# Side-chain swaps in a minibinder against a hemerythrin-like domain

The site on this target, a hemerythrin-like domain-containing protein from the Patescibacteria group, posed a problem of mixed chemistry. Its helices and loops presented aromatic and aliphatic side chains alongside acidic and basic ones, so a binder had to cover nonpolar surface while leaving charged groups with either a partner or access to water. The starting design was a helical minibinder of 71 residues.

Target sequence: MADLIFWSEKYNLGVEVIDTQHKKMIEIINVLYRSLQASPDKEVLRSTIQELIRYADMHFATEEKYFNEFEYAGREEHIREHEAYREKISKFSKAYYEDEVMLPFEMMDFLGEWWVRHILGEDREYVDCFHQNGLR

Starting binder sequence: SELEILLAEFKAQYVEDMSNLREAQAAVNSDDDSPEMKARVKELKAIKEISKENFKYIYRQVLAERAKAAQ

The predicted pose of the binder on its target:
Amino acid sequence: MADLIFWSEKYNLGVEVIDTQHKKMIEIINVLYRSLQASPDKEVLRSTIQELIRYADMHFATEEKYFNEFEYAGREEHIREHEAYREKISKFSKAYYEDEVMLPFEMMDFLGEWWVRHILGEDREYVDCFHQNGLR
Amino acid sequence: SELEILLAEFKAQYVEDMSNLREAQAAVNSDDDSPEMKARVKELKAIKEISKENFKYIYRQVLAERAKAAQ
């Protein structure tokens, strides 16, 4: 079965706790992607989407905690990106009850683009700040 | 039904196009951002958008048929 997001060593930012969470996040996304291809039971799909939402929230909370603790200069813009993601995912989750066939695939399309761009773009910008404050 | 067979085929095409785009994007993001690879990503994005719209179209036809059957 094909993965949606292919992990690469370049995704490692060099902050261990964050790299671990990014890897797990991508694993969860790939599990959902493979599940959709197998035409899953409705409740299994819902449960997998809920796990994805919960893990992303925990991951964002971890980053935002350090943004505040270390007074990361880019924190306002970065938090707005997290809020925009939450809003988009909330819309998918609410509409899922109306379109269980098409919306999960549109959600996967969004997830595939958003997470790779976020990790390789916005997340790289905080690495120097985290390292200077002793988080590796 | 014929519409449901087409739905499955168009879904599979959209899924395949998504996977191909993500694989090419991962290669660009990891190793090479050559003009050739960037052009390939742009091409695959366009292909995926077409298969997405085709899948949406057939899905709407299936929903319309199901709605008629429920009346």
């Amino acid at each position: 079965m094909a993965d949606l997001i292919f992990w690469s060593e370049k995704y490692n930012l060099g902050v261990e706790v964050i790299d671990t969470q990014h890897k797990k996040m991508i694993e969860i996304i790939n599990v959902l992607y493979r599940s959709l291809q197998a035409s899953p039971d409705k409740e299994v799909l819902r449960s997998t989407i809920q796990e994805l939402i919960r893990y992303a929230d925990m991951h964002f909370a971890t980053e935002e905690k350090y943004f505040n603790e270390f007074e990361y200069a880019g924190r306002e813009e970065h938090i707005r990106e997290h809020e925009a993601y939450r809003e988009k995912i909330s819309k998918f989750s609410k509409a899922y009850y109306e379109d269980e066939v098409m919306l999960p695939f549109e959600m996967m399309d969004f997830l595939g683009e958003w997470w790779v761009r976020h990790i390789l773009g916005e997340d790289r910008e905080y690495v120097d700040c985290f390292h200077q404050n002793g988080l590796r | 039904s014929e519409l449901e067979i087409l739905l499955a085929e168009f879904k599979a095409q959209y899924v395949e196009d998504m996977s191909n785009l993500r694989e090419a994007q991962a290669a660009v993001n990891s190793d090479d951002d050559s003009p050739e690879m960037k052009a390939r990503v742009k091409e695959l994005k366009a292909i995926k958008e077409i298969s997405k719209e085709n899948f949406k179209y057939i899905y709407r036809q299936v929903l319309a048929e199901r709605a008629k059957a429920a009346q």

All structures and effects on binding described here were computed, not measured. Each mutant was built on the best design so far, called the reference, and compared with it.

1. The first entry was F10A, and relative to the reference its predicted binding was essentially unchanged. Position 10, on binder helix 1, made no lasting contact with the target as either phenylalanine or alanine, so the ring seemed to add little to the interface. The swap was not kept.

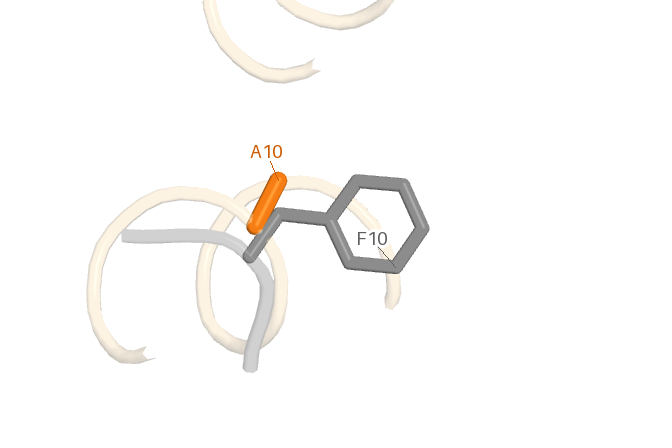
The F10A swap, with the old side chain in gray and the new one in orange; target residues, blue in the close-ups, were too distant to be drawn here. Throughout, dashed lines are the polar contacts of just the one model drawn; only those that persist from model to model count as bonds in the text.

2. What was modeled next was Y14D, and it appeared to impair binding. Tyr14 of binder helix 1 had rested against target Met102 and Phe105 and hydrogen-bonded to target Asp109. With aspartate there, the binder could not be placed reliably. The swap probably both uncovered nonpolar surface and brought a negative charge near an acidic residue. Tyr14 stayed.

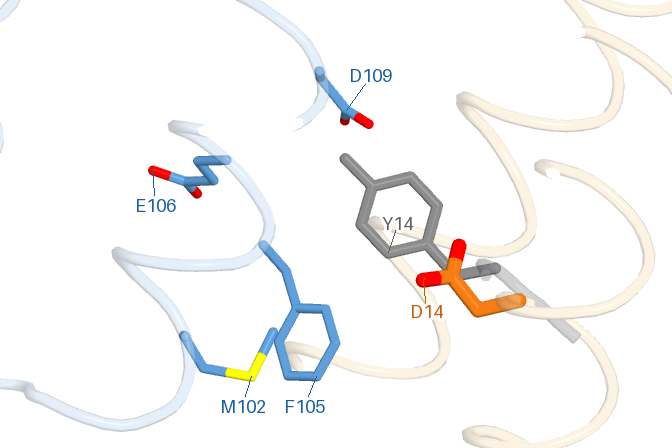
The Y14D swap, with target Met102, Phe105, Glu106 and Asp109.

3. If S19M were made, binding would probably be much the same, according to the prediction. Binder Ser19 had only grazed target Ala2, Asp3 and Tyr33, whereas the longer methionine lay against that tyrosine. The added nonpolar contact brought no evident benefit, and the reference stood.

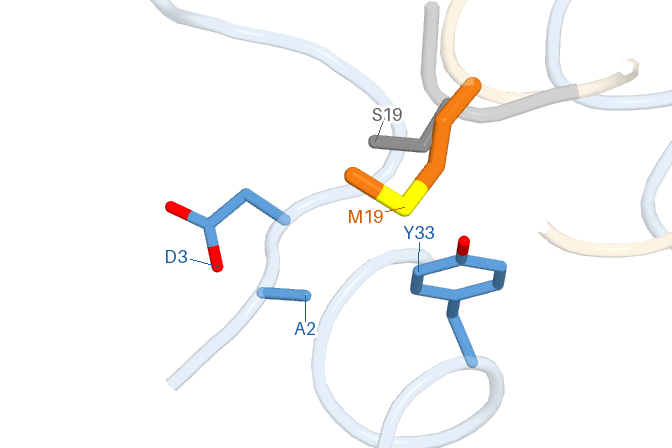
The S19M swap, with target Ala2, Asp3 and Tyr33.

4. Grafting S30R onto the reference left its modeled grip on the target about as it was. Binder Ser30 had hydrogen-bonded to target Ser8, while arginine merely brushed target Ser8 and Lys10. Elsewhere, binder Arg22 gained a hydrogen bond to the backbone of target Gly112. The loss and gain may have canceled, or both may have been minor. The swap was set aside.

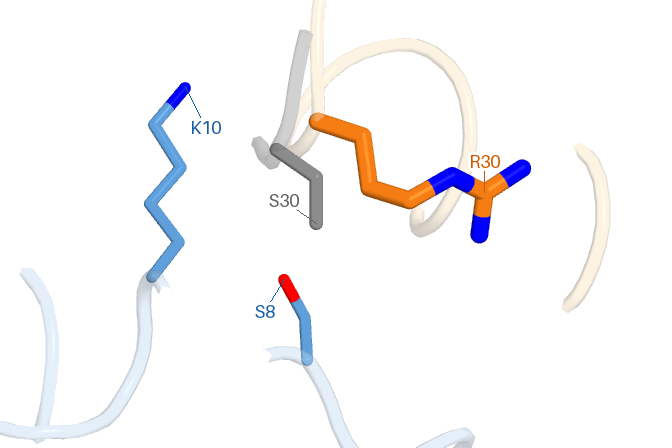
The S30R swap, with target Ser8 and Lys10.

5. With D31Q in place, predicted binding stayed level. Both the binder's aspartate and its neutral replacement made only glancing contact with target Lys10, which suggested that the charge mattered little in this pose. A new backbone hydrogen bond between binder Asn29 and that lysine gave no clear advantage, and Asp31 was retained.

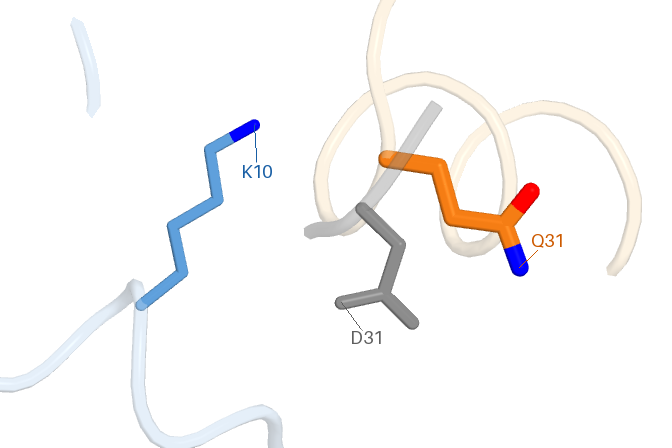
The D31Q swap, with target Lys10.

6. The next entry paired S19T with K52R, and relative to the reference, predicted binding improved. Where serine had scarcely reached the target, binder Thr19 hydrogen-bonded to target Tyr33. On helix 2, binder Lys52 had simply leaned on target Glu106, but Arg52 formed a salt bridge with it, while binder Lys56 lost its own bridge to that glutamate. Binder Lys11 also gained a hydrogen bond to the backbone of target Leu36, and binder Met18 came against target Tyr33. Threonine's branch may have steadied its hydroxyl, and arginine's guanidinium group suits a carboxylate, but neither swap was tested alone. Both were carried into the new reference.

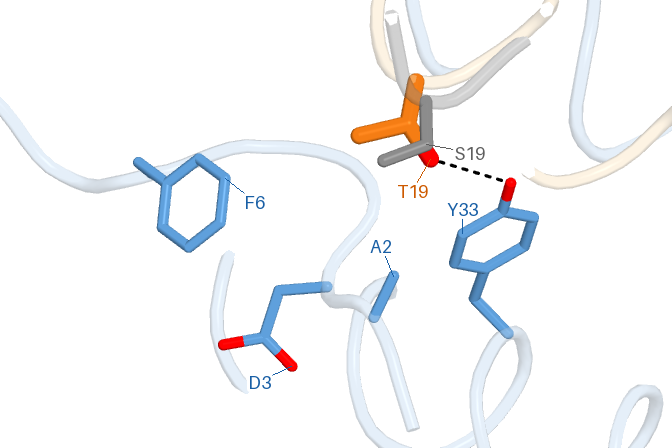
The S19T swap, with target Ala2, Asp3, Phe6 and Tyr33.

7. F10A was modeled again, now on the updated reference, and it appeared to leave binding unaffected. As before, neither side chain at binder position 10 engaged the target consistently. Phe10 remained.

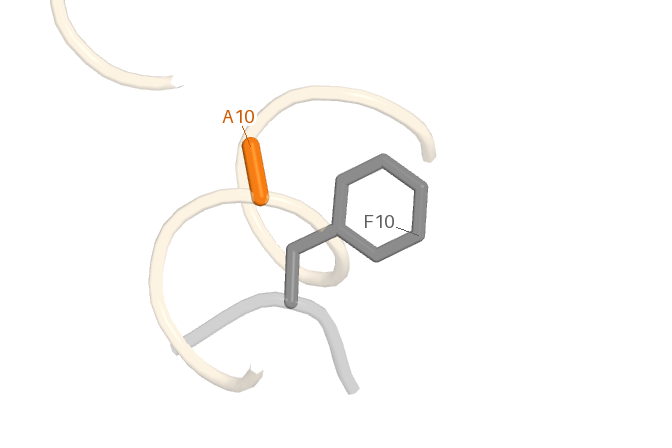
The F10A swap on the updated reference, with no target residue near enough to be drawn.

8. If M18Y were made, binding would be expected to suffer severely. Met18, on binder helix 1, had nestled among target Leu4, Tyr33, Met108 and Asp109, and the tyrosine mutant had no dependable bound arrangement. Methionine is slender and flexible, so a rigid ring with a polar tip probably could not fit the same largely nonpolar space. The swap was rejected.

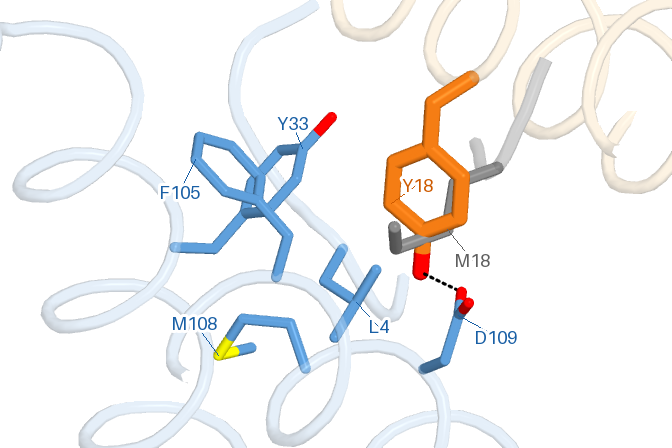
The M18Y swap, with target Leu4, Tyr33, Phe105, Met108 and Asp109.

9. Grafting Y14I and F55N onto the reference greatly loosened its predicted grip. Binder Tyr14 and Phe55 had converged on target Phe105 from different helices, with Phe55 also covering target Val101 and Met102. Without those rings, the binder's position became uncertain. A shorter branched side chain and a small polar amide probably covered this hydrophobic patch poorly, although their separate effects were unknown. Neither swap was kept.

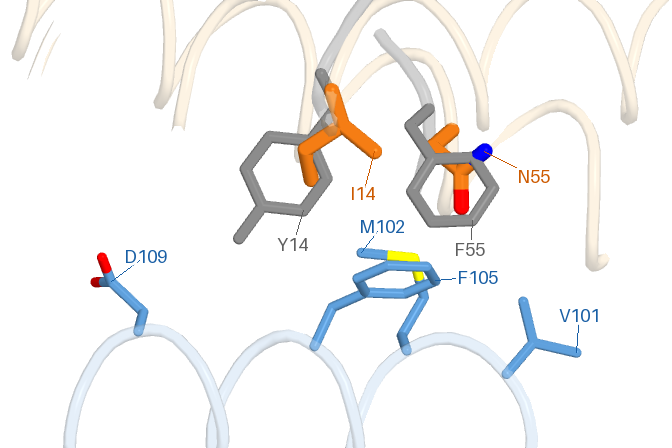
The F55N and Y14I swaps, with target Val101, Met102, Phe105 and Asp109.

10. With M18R in place, computed binding fell steeply, and no trustworthy complex emerged. Arginine could in principle have paired with target Asp109, but the methionine's other neighbors, target Leu4, Tyr33 and Met108, offered a poor setting for a charge. Together with M18Y, this suggested that the spot called for a side chain both nonpolar and pliable. The binder kept Met18.

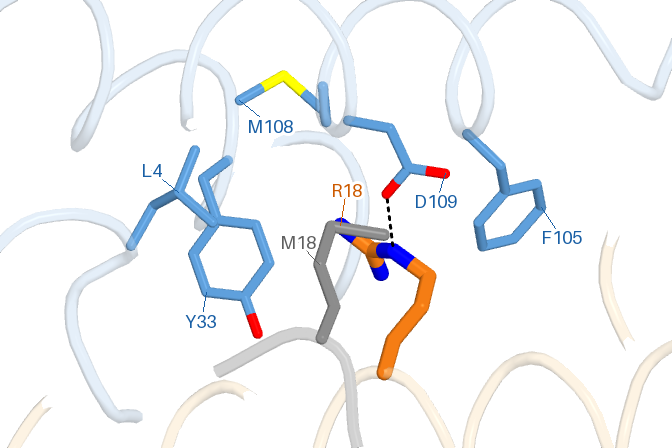
The M18R swap, with target Leu4, Tyr33, Phe105, Met108 and Asp109.

11. For the E23Y entry, predicted binding improved relative to the reference. Binder Glu23 had lain against target Phe6. Tyrosine preserved that contact and added a hydrogen bond to the backbone of target Asp3. An aromatic ring was plausibly a better neighbor for phenylalanine than a carboxylate, and removing a negative charge near the aspartate may also have helped. This mutant became the reference.

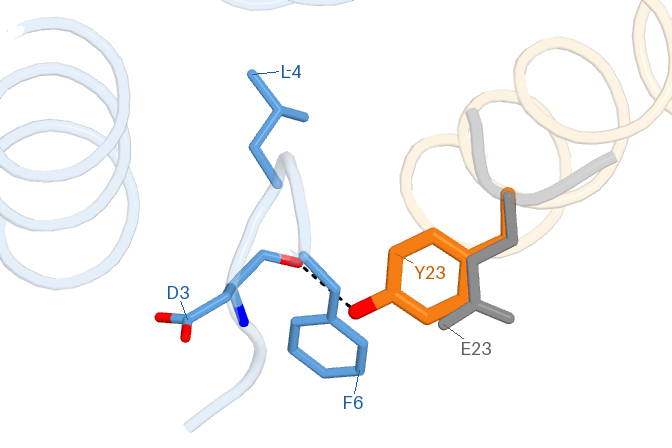
The E23Y swap, with target Asp3, Leu4 and Phe6.

12. What was modeled in this case was V15L, and it appeared to enhance binding greatly. Binder Val15 had touched target Gln37 and Phe105 and made a backbone hydrogen bond with target Tyr33. Leucine kept all of this and also pressed against that tyrosine. Other contacts along helix 1 changed too. Binder Thr19 met target Phe6 and hydrogen-bonded to the backbone of target Asp3, and binder Gln25 bonded to the backbone of target Glu113. Meanwhile, binder Met18 lost contact with target Leu4 and Tyr33, and binder Tyr23 lost its bond to target Asp3. Leucine reaches farther than valine and favors helices more, so the gain may have reflected both fuller packing and a better-seated helix. V15L was carried forward.

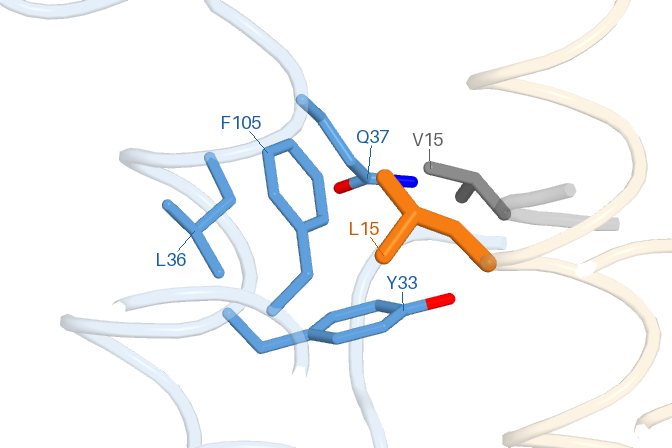
The V15L swap, with target Tyr33, Leu36, Gln37 and Phe105.

13. If S30D were made, the prediction was that binding would be compromised. In this reference, binder Ser30 only skimmed target Lys10, Leu120 and Arg124. Aspartate hydrogen-bonded to target Ser8, while binder Tyr14 gained packing and a hydrogen bond with target Asp109, and binder Tyr23 regained its bond to target Asp3. However, binder Lys11 lost its hydrogen bonds to target Leu36 and Ser39, and binder Leu15 lost its backbone bond with target Tyr33. A local gain may thus have come at the expense of the fit farther along the helix. Ser30 stayed.

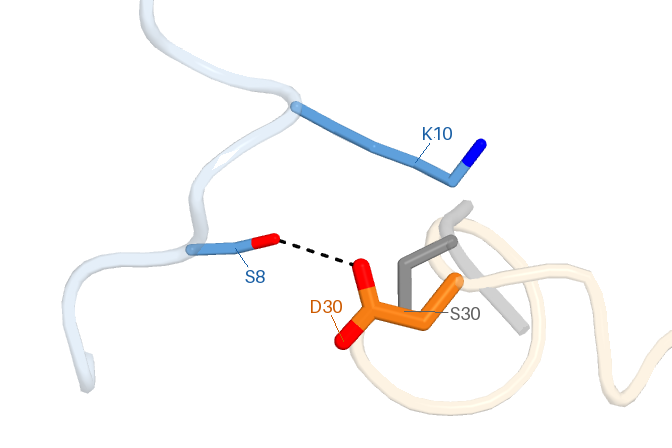
The S30D swap, with the old binder laid onto the new pose and target Ser8 and Lys10 drawn.

14. Grafting L15Y and R22K onto the reference loosened its modeled grip drastically, leaving no convincing placement. Binder Leu15 had fitted against target Tyr33, Gln37 and Phe105. Binder Arg22 had stretched across target Leu4, Gly112 and Glu113 and formed a salt bridge with target Asp109. Tyrosine may have been too bulky for the space leucine filled, but this mutant could not separate that from the effect of lysine. Both swaps were dropped.

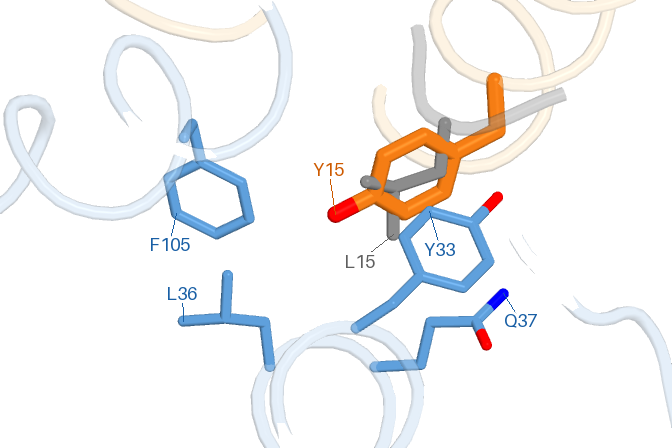
The L15Y swap, with target Tyr33, Leu36, Gln37 and Phe105.

15. With R22I and N29I in place, predicted binding held level. Binder Ile22 gave up the salt bridge to target Asp109 but still contacted target Leu4, Gly112 and Glu113. Binder Ile29 extended asparagine's contact with target Leu120 to target Val116 and Arg117. Binder Tyr14 traded its contact with target Phe105 for a hydrogen bond to target Asp109, and binder Thr19 and Gln25 lost their bonds to the target backbone. The wider nonpolar coverage brought no net gain, and neither swap was adopted.

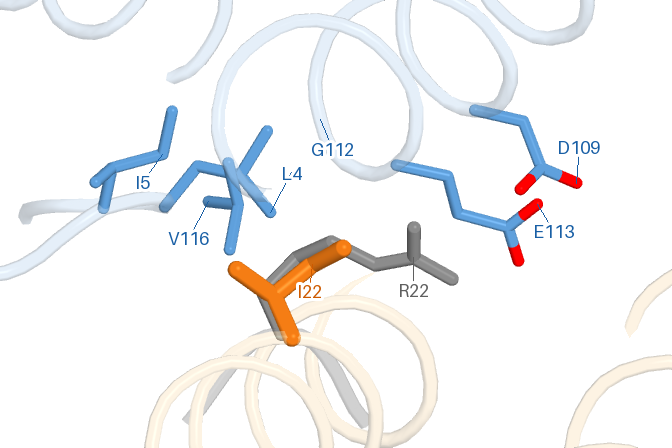
The R22I swap, with target Leu4, Ile5, Asp109, Gly112, Glu113 and Val116.

16. For the R22L entry, predicted binding remained about equal to that of the reference. Like isoleucine, leucine kept the contacts with target Leu4, Gly112 and Glu113 without the salt bridge, and the same changes recurred at binder Tyr14, Thr19 and Gln25. Binder Met18 returned to target Leu4, and binder Asn29 gained a backbone hydrogen bond with target Arg124. The charge at position 22 therefore seemed dispensable, which made L15Y the likelier, though unproven, cause of the loss in mutant 14. Arg22 was retained.

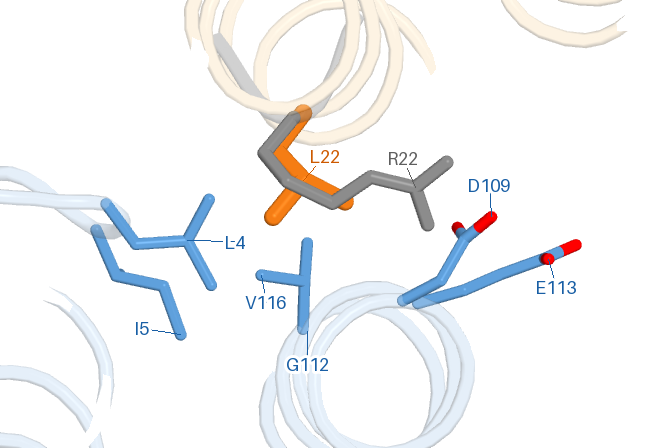
The R22L swap, with target Leu4, Ile5, Asp109, Gly112, Glu113 and Val116.

The best design overall was mutant 12, which carried V15L, S19T, E23Y and K52R. It was predicted to bind far better than the starting design, and its interface was modeled with confidence.

Final binder sequence: SELEILLAEFKAQYLEDMTNLRYAQAAVNSDDDSPEMKARVKELKAIKEISRENFKYIYRQVLAERAKAAQ

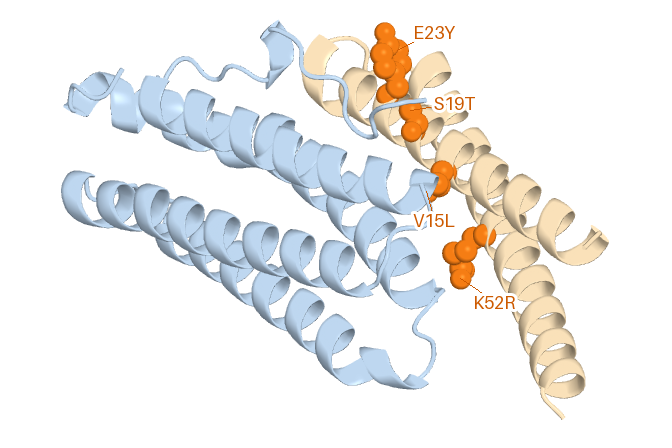
The whole final complex, with the target in pale blue, the binder in pale orange and the side chains changed by V15L, S19T, E23Y and K52R as orange spheres.

The predictions favored a closely fitted nonpolar core around target Phe105, supplied by binder positions 14, 15, 18 and 55. Leucine at 15, which also reached target Tyr33, gave the largest predicted gain. Position 18 favored flexible methionine against target Met108, and the aromatic rings at 14 and 55 were best left in place, although Phe55 was never changed alone.

Around that core, the predictions favored Thr19 and Arg52 as a pair, offering a hydroxyl to target Tyr33 and a positive charge to target Glu106. They also preferred tyrosine to glutamate at binder position 23, though it was not among the final design's main contacts. Binder position 22 accepted arginine or an aliphatic side chain against target Leu4, Gly112 and Glu113, and the swaps tried at 10, 29 and 31 offered no advantage. The changes to avoid, on these predictions, were aspartate at 14 or 30, a large ring or a charge at 18, the joint loss of the rings at 14 and 55, and probably a side chain as bulky as tyrosine at 15.